Editing a nanobody against a DUF5615 family PIN-like protein

A site that mixes charged side chains with exposed leucines and valines poses a double problem: a binder must cover the greasy parts without burying polar groups that have no partner. The target here, a DUF5615 family PIN-like protein from Hyphomicrobiales, offered such a surface. All structures and outcomes below were computed, and none was confirmed by experiment.

Target sequence: MRFLVDAQLPTAVARWISSRGHDAVHVSDLHLQDASDSVIWDLALRESAVIVSKDQDFADRRSRVKMGPQVVWIRIRNSRKAALLARLAEIFTEVEESLLAGETIITAR

Starting nanobody: QVQLVESGGGLVQAGGSLRLSCAASGSISSFDAMGWYRQAPGKQRELVAAILSSGITNYADSVKGRFTLSRDNAKNTVYLQMNSLKPEDTAVYYCNVGGRGSYWGQGTQVTVSS

Backbone model:
């Protein structure tokens, strides 16, 4: 699967997702760290990429439209980078299964 | 492995124009961005502009309306048209390919005299 990791998450999240055999990039890898949410949304659509973000705004936007990129909404709070990755490792198999089942918004806690 | 060849830098008077080019050789994925950073003496390197193969483009605020980035996908080449140049645009300009990997050119000097 292809993933686009938003600026609020560490670049290490994109590296970790790629280590699971996916095609994941962070928005800073594409020089889009200061880009608007609309730019990120349009990119995800054109590249058939899943948006990974801490920002509720992508999930809210997805819920209001029939067609759009799938959204993984990260709700893991107040974590150092290592603790965030450790939590993702515990839950990401379920995230992958939900994405493959066609769920449009996946909440990762 | 990706190799980048920059050209088009030089000395120009304020208000003038330059066109930079960067040709990439090697394998570039469709989920990569090509573009330009610049670094002036004593300053941090900053994004100037980046473009994806899809044509989606991002510009630094300081260059919007003056610089235009375009991409020739058949040649894996990007062009930065720099118009209305100012002395503060003086910097070394680095071509970059970002995405699954990160590759940098050696840099080309742009000097804008008043």
């Amino acid at each position: 699967m292809r993933f686009l990791v938003d600026a609020q998450l560490p670049t290490a999240v994109a590296r970790w997702i790629s280590s699971r055999g996916h095609d994941a990039v962070h928005v800073s890898d594409l020089h889009l760290q200061d880009a608007s949410d609309s730019v990120i949304w349009d990119l995800a659509l054109r590249e058939s990429a899943v948006i990974v973000s801490k920002d509720q705004d992508f999930a809210d936007r997805r819920s209001r439209v029939k067609m759009g990129p799938q959204v993984v909404w990260i709700r893991i709070r107040n974590s150092r980078k290592a603790a965030l990755l450790a939590r993702l490792a515990e839950i990401f198999t379920e995230v992958e299964e939900s994405l493959l089942a066609g769920e449009t918004i996946i909440t990762a806690r | 492995q990706v190799q980048l060849v920059e050209s088009g830098g030089g000395l120009v008077q304020a208000g003038g124009s330059l066109r930079l080019s960067c040709a990439a050789s090697g394998s570039i994925s469709s989920f990569d961005a090509m573009g330009w950073y610049r670094q002036a003496p004593g300053k941090q390197r900053e994004l100037v502009a980046a473009i994806l193969s899809s044509g989606i483009t991002n510009y630094a605020d300081s260059v919007k309306g003056r610089f235009t980035l375009s991409r020739d996908n058949a040649k894996n080449t990007v062009y930065l048209q720099m118009n209305s140049l100012k002395p503060e645009d003086t910097a070394v300009y680095y071509c970059n390919v970002g995405g699954r990997g990160s590759y940098w050119g050696q840099g080309t000097q742009v000097t804008v005299s008043s």

Numbering is sequential along each chain and follows no antibody scheme. Each step was compared with the best design so far, called the reference. The first reference was the starting nanobody, which the model could not place reliably on the target.

Step 1 was F31L+T57I, in CDR1 and CDR2, where neither old residue had assignable contacts. Predicted affinity was lower. The binding mode stayed uncertain, so neither the lost ring nor the lost hydroxyl could be blamed.

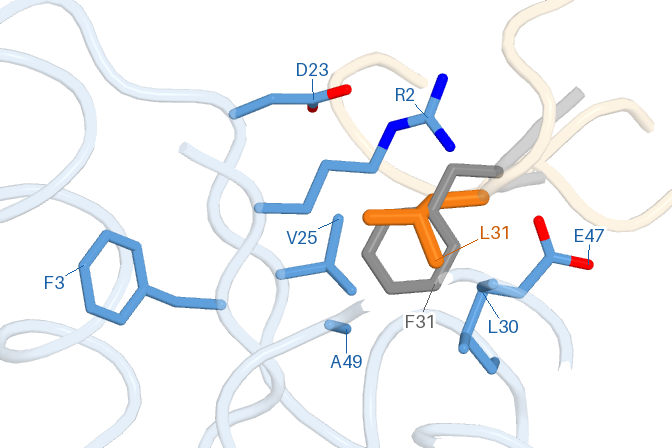
F31L, with the old side chain gray, the new one orange, and target residues including Arg2, Val25 and Glu47 blue. Dashes in these pictures mark polar contacts in a single prediction; a bond that most other predictions lack is treated as absent in the text.

Step 2, G98L+G99D, gave side chains to two CDR3 glycines with no known partners. The variant was expected to be a weaker binder. It also lacked a reliable placement, though restricting the loop's flexibility may have hurt.

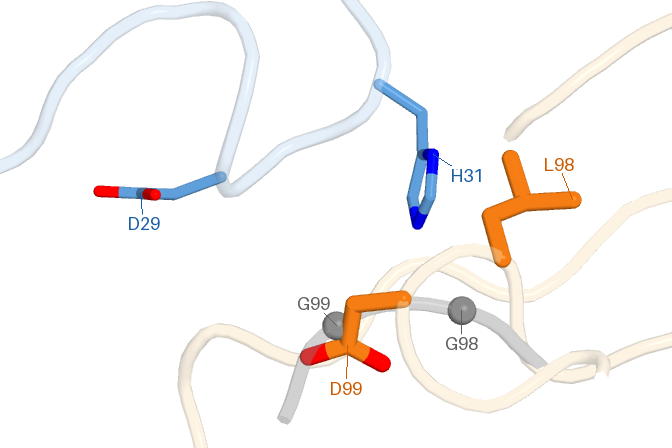
G98L+G99D near target Asp29 and His31, with the old binder laid onto the new pose.

Step 3, N58H, swapped a CDR2 amide, its contacts still undefined, for an imidazole. This was predicted to impair binding, and no dependable structure emerged to explain why.

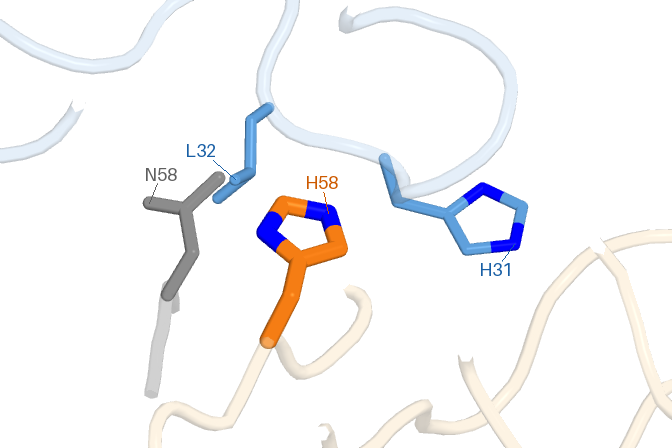
N58H with target His31 and Leu32.

Step 4 changed the binder's Gly98 alone, as G98I. The result was less likely to bind, by the model. Contacts remained unknown, but together with step 2 this hinted that bulky hydrocarbon suited the position poorly.

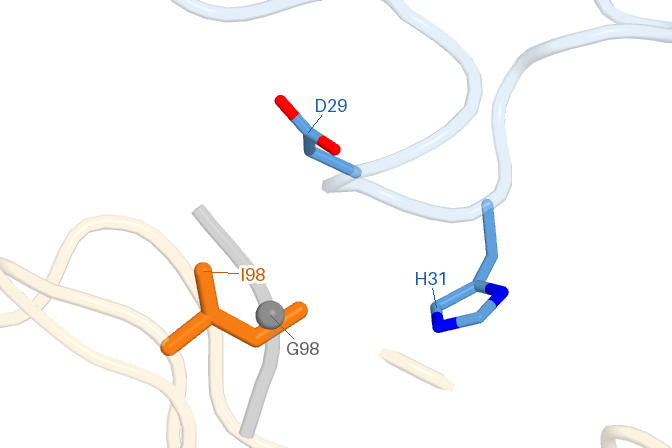
G98I with target Asp29 and His31.

Step 5, F31Q, replaced the CDR1 phenyl ring with a polar amide. Predicted affinity fell, again without a settled binding mode. Both variants lacking this ring had now lost ground, suggesting that it was useful.

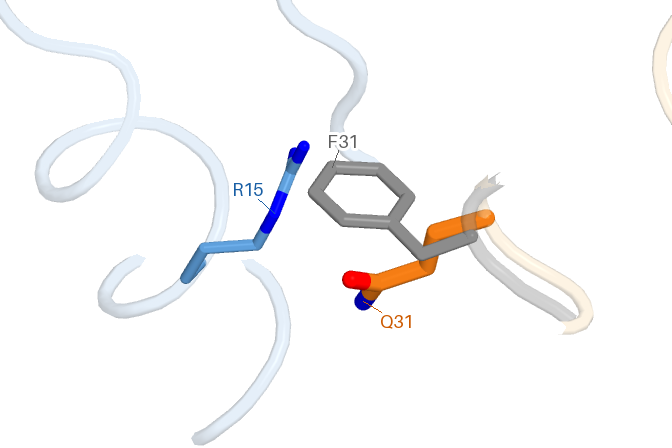
F31Q and target Arg15, with the old binder laid onto the new pose.

Step 6, S54V+G98S, added a branched hydrocarbon to CDR2 and a hydroxyl to CDR3, at positions without established contacts. Predicted affinity was far higher, and this became the reference. The model now placed the nanobody confidently: its Val54 lay against target Arg46 and hydrogen bonded to it through the valine backbone, while its Ser98 bonded to the backbone of target Asp29. Valine plausibly suited arginine's aliphatic stem, and serine offered a small polar group that leucine and isoleucine could not. Neither edit was tested alone, so the credit belonged to the pair.

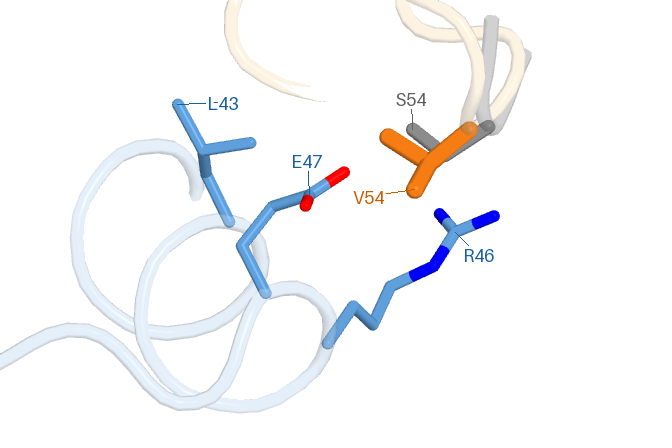
S54V with target Leu43, Arg46 and Glu47.

Step 7 was L52Y+G99K. The binder's Leu52, in CDR2, rested on target Leu30 and Leu43, while Gly99 grazed target Val25, Asp29 and Leu30. The pair was predicted to impair binding severely. Confidence in the placement vanished, perhaps because one or both larger side chains crowded the interface.

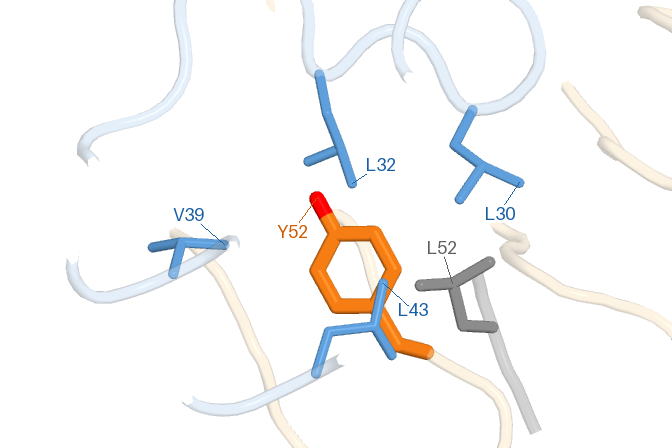
L52Y among target Leu30, Leu32, Val39 and Leu43.

Step 8, F31V, shrank a side chain that had nestled among target Arg2, Phe3, Leu4, Val25, Glu47 and Ala49. The variant was far less likely to bind, by the model, and could no longer be positioned reliably. Valine was probably too short to fill the ring's place.

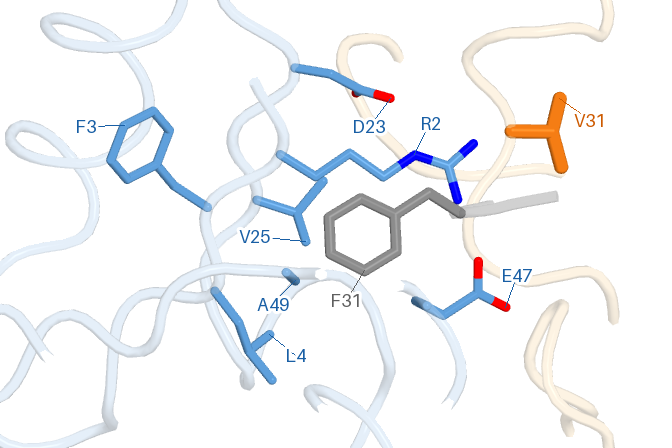
F31V laid onto the earlier design's pose, with target residues including Arg2, Leu4, Val25 and Ala49.

Step 9, N96L, altered a CDR3 residue that only brushed target His31. Predicted affinity was essentially unchanged, and the edit was not kept. Leucine made the same marginal contact, and a new hydrogen bond from the binder's Ser98 to that histidine brought no evident net gain.

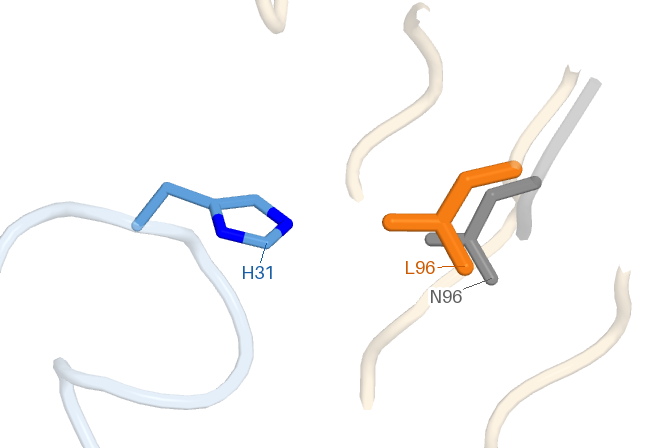
N96L beside target His31.

Step 10 was S30D+F31Y in CDR1. Ser30 had hydrogen bonded to target Arg2 and Glu47, beside the pocket holding the binder's Phe31. A much weaker binder was expected, and the placement became uncertain. Aspartate may have repelled the glutamate, or the tyrosine hydroxyl may not have fitted; the step could not separate these.

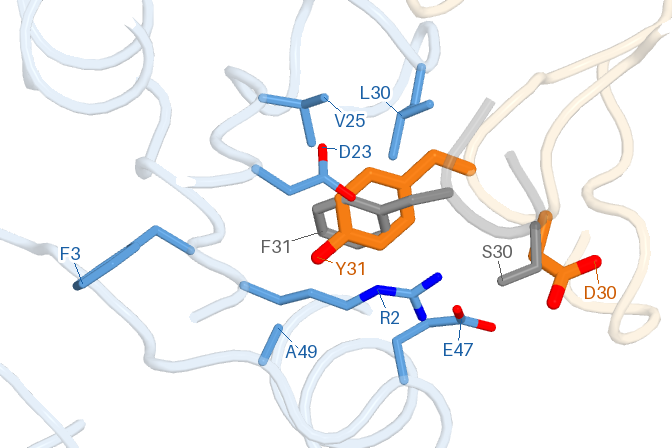
S30D+F31Y with target residues including Arg2, Val25 and Glu47.

Step 11 was S29L+R100Y. Ser29 in CDR1 hydrogen bonded to target Arg2, and Arg100 in CDR3 skimmed target Asp23 and Val25. Predicted affinity was lower. Leu29 found no steady partner, whereas Tyr100 lay along target Asp23, Ala24 and Val25 and bonded to the Asp23 backbone. The binder's Phe31 traded target Arg2, Phe3 and Ala49 for Leu30 and Leu43, and its Ser98 gained a bond to target His31. Disturbing CDR1 may have outweighed the added contacts.

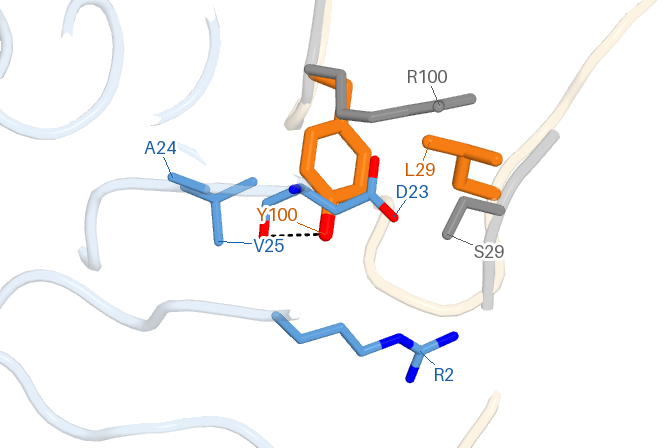
S29L+R100Y with target Arg2, Asp23, Ala24 and Val25.

Step 12, L52F, changed only the leucine that met target Leu30 and Leu43. Predicted affinity dropped sharply, leaving no trustworthy binding mode. As with tyrosine earlier, an aromatic ring was probably the wrong size or shape for this patch, however hydrophobic.

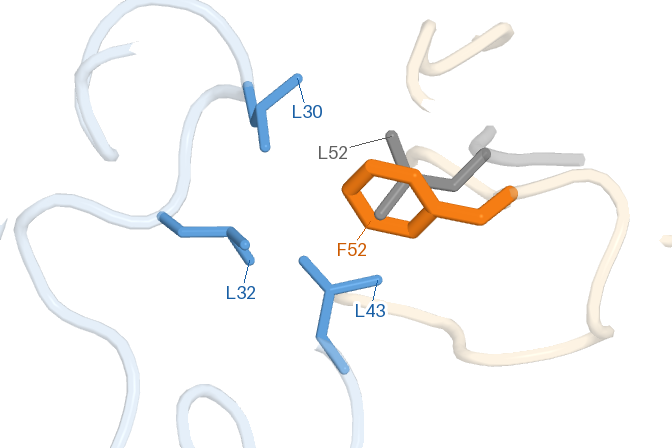
L52F with target Leu30, Leu32 and Leu43.

Step 13, R100V, shortened the arginine lying loosely by target Asp23 and Val25. It was predicted to improve binding greatly, and joined S54V+G98S in the new reference. Val100 sat against target Asp23, a modest contact that did not explain so large a gain. Arginine had formed no salt bridge there, so a compact, branched residue may have removed a costly flexible charge or steadied the loop.

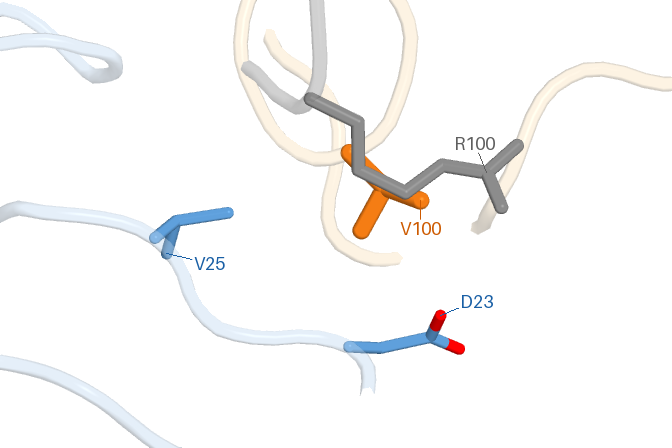
R100V with target Asp23 and Val25.

Step 14, A50T, enlarged a CDR2 alanine in contact with target His31. The model rated the variant far less likely to bind. Threonine kept that contact, and the binder's framework Tyr37 even gained a hydrogen bond to the histidine. The contacts did not account for the loss, although crowding was possible.

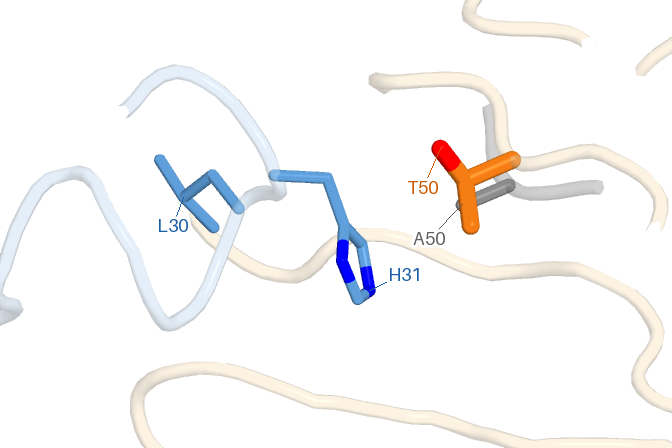
A50T with target Leu30 and His31.

Step 15, G99F, put a ring on the glycine that lightly touched target Val25, Asp29 and Leu30. This was expected to be a far weaker binder. The complex became uncertain, suggesting that the position lacked room or needed glycine's backbone freedom.

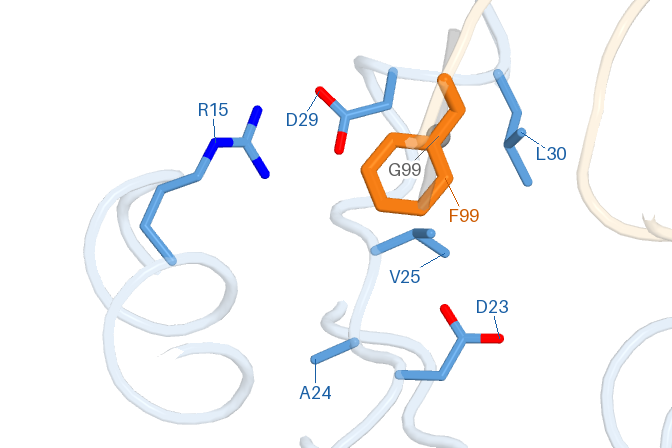
G99F with target residues including Val25, Asp29 and Leu30.

Step 16, V100M, lengthened the side chain resting on target Asp23. Predicted affinity went down, although methionine reached target Val25 as well. Its flexibility may have cost more than the contact returned, consistent with valine's advantage over arginine.

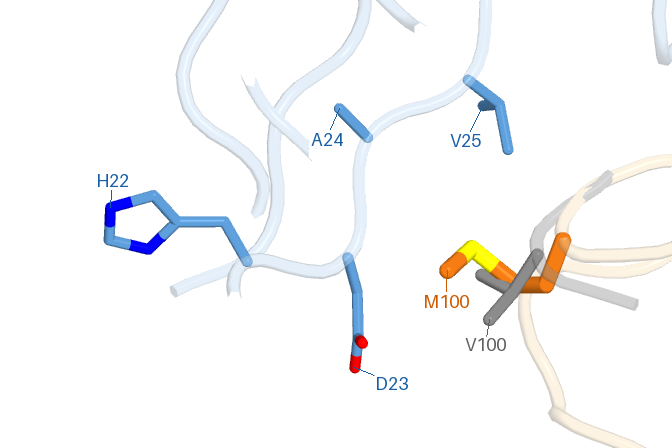
V100M with target His22, Asp23, Ala24 and Val25.

Step 17, V54T+G99P, changed the valine on target Arg46 and the glycine near target Val25, Asp29 and Leu30. Binding was predicted to suffer heavily, and no reliable placement remained. Proline may have distorted CDR3, in line with the other losses involving Gly99, but threonine's polarity could also have contributed.

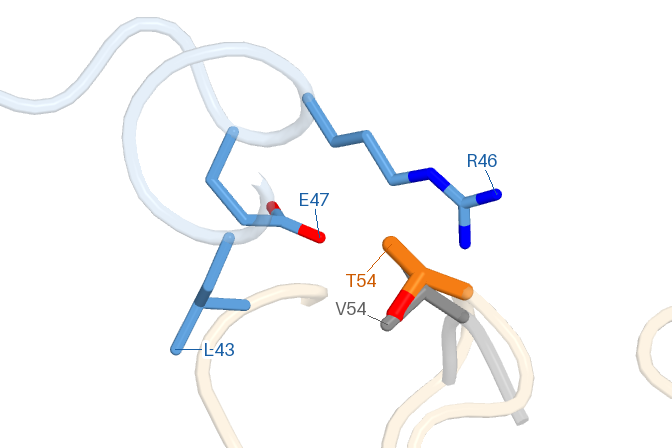
V54T with target Leu43, Arg46 and Glu47.

Step 18, I56S, replaced a CDR2 isoleucine at the fringe of target Leu32 and Val39. Predicted affinity was lower. Serine held no lasting contact, so even light hydrophobic cover seemed to have been useful.

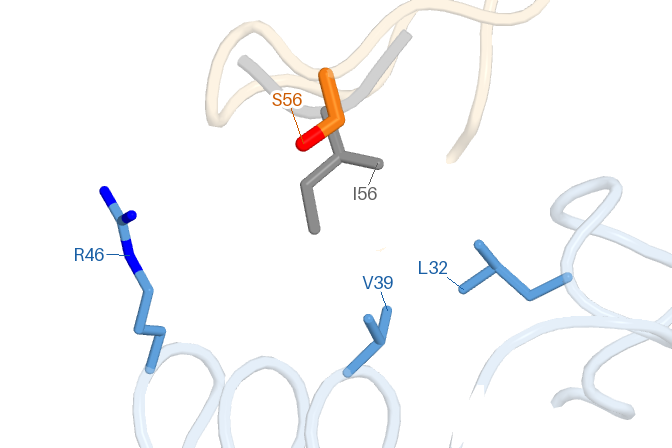
I56S with target Leu32, Val39 and Arg46.

The best design was the reference from step 13, carrying S54V+G98S+R100V, with a confidently modelled interface and far higher predicted affinity than the start.

Final nanobody: QVQLVESGGGLVQAGGSLRLSCAASGSISSFDAMGWYRQAPGKQRELVAAILSVGITNYADSVKGRFTLSRDNAKNTVYLQMNSLKPEDTAVYYCNVSGVGSYWGQGTQVTVSS

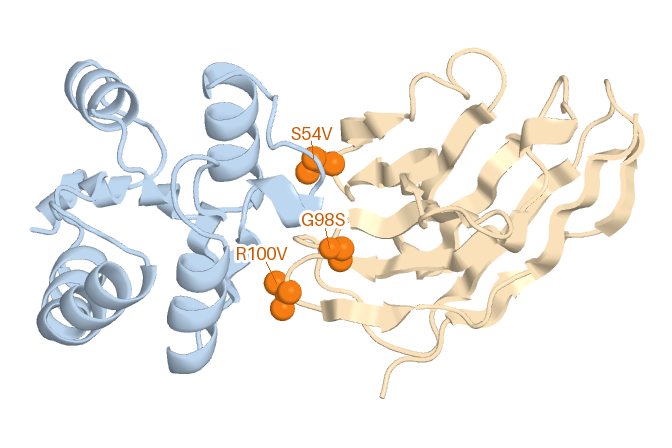
The final complex, with the target pale blue, the binder pale orange and the side chains changed from the start as orange spheres.

For this target, the predictions favored a closely fitted hydrophobic center: the binder's Phe31 in the pocket around target Leu4 and Val25, Leu52 on target Leu30 and Leu43, and Ala33 on that same Leu30, with Ile56 at the edge. The binder's Tyr37, Leu47, Asn58 and small Ala50 surrounded target His31. Small polar side chains supplied hydrogen bonds, from Ser30 to target Arg2 and Glu47, Ser53 to target Glu47, and Ser98 and Asn58 to the target backbone. Valines at binder positions 54 and 100 met target Arg46 and Asp23 without needing opposite charges.

The predictions argued against replacing the binder's Phe31 or Gly99, and against aromatic rings at 52, extra bulk at 50, large hydrocarbons at 98 and long flexible chains at 100. They favored side chains of fitting size over those that merely added contacts.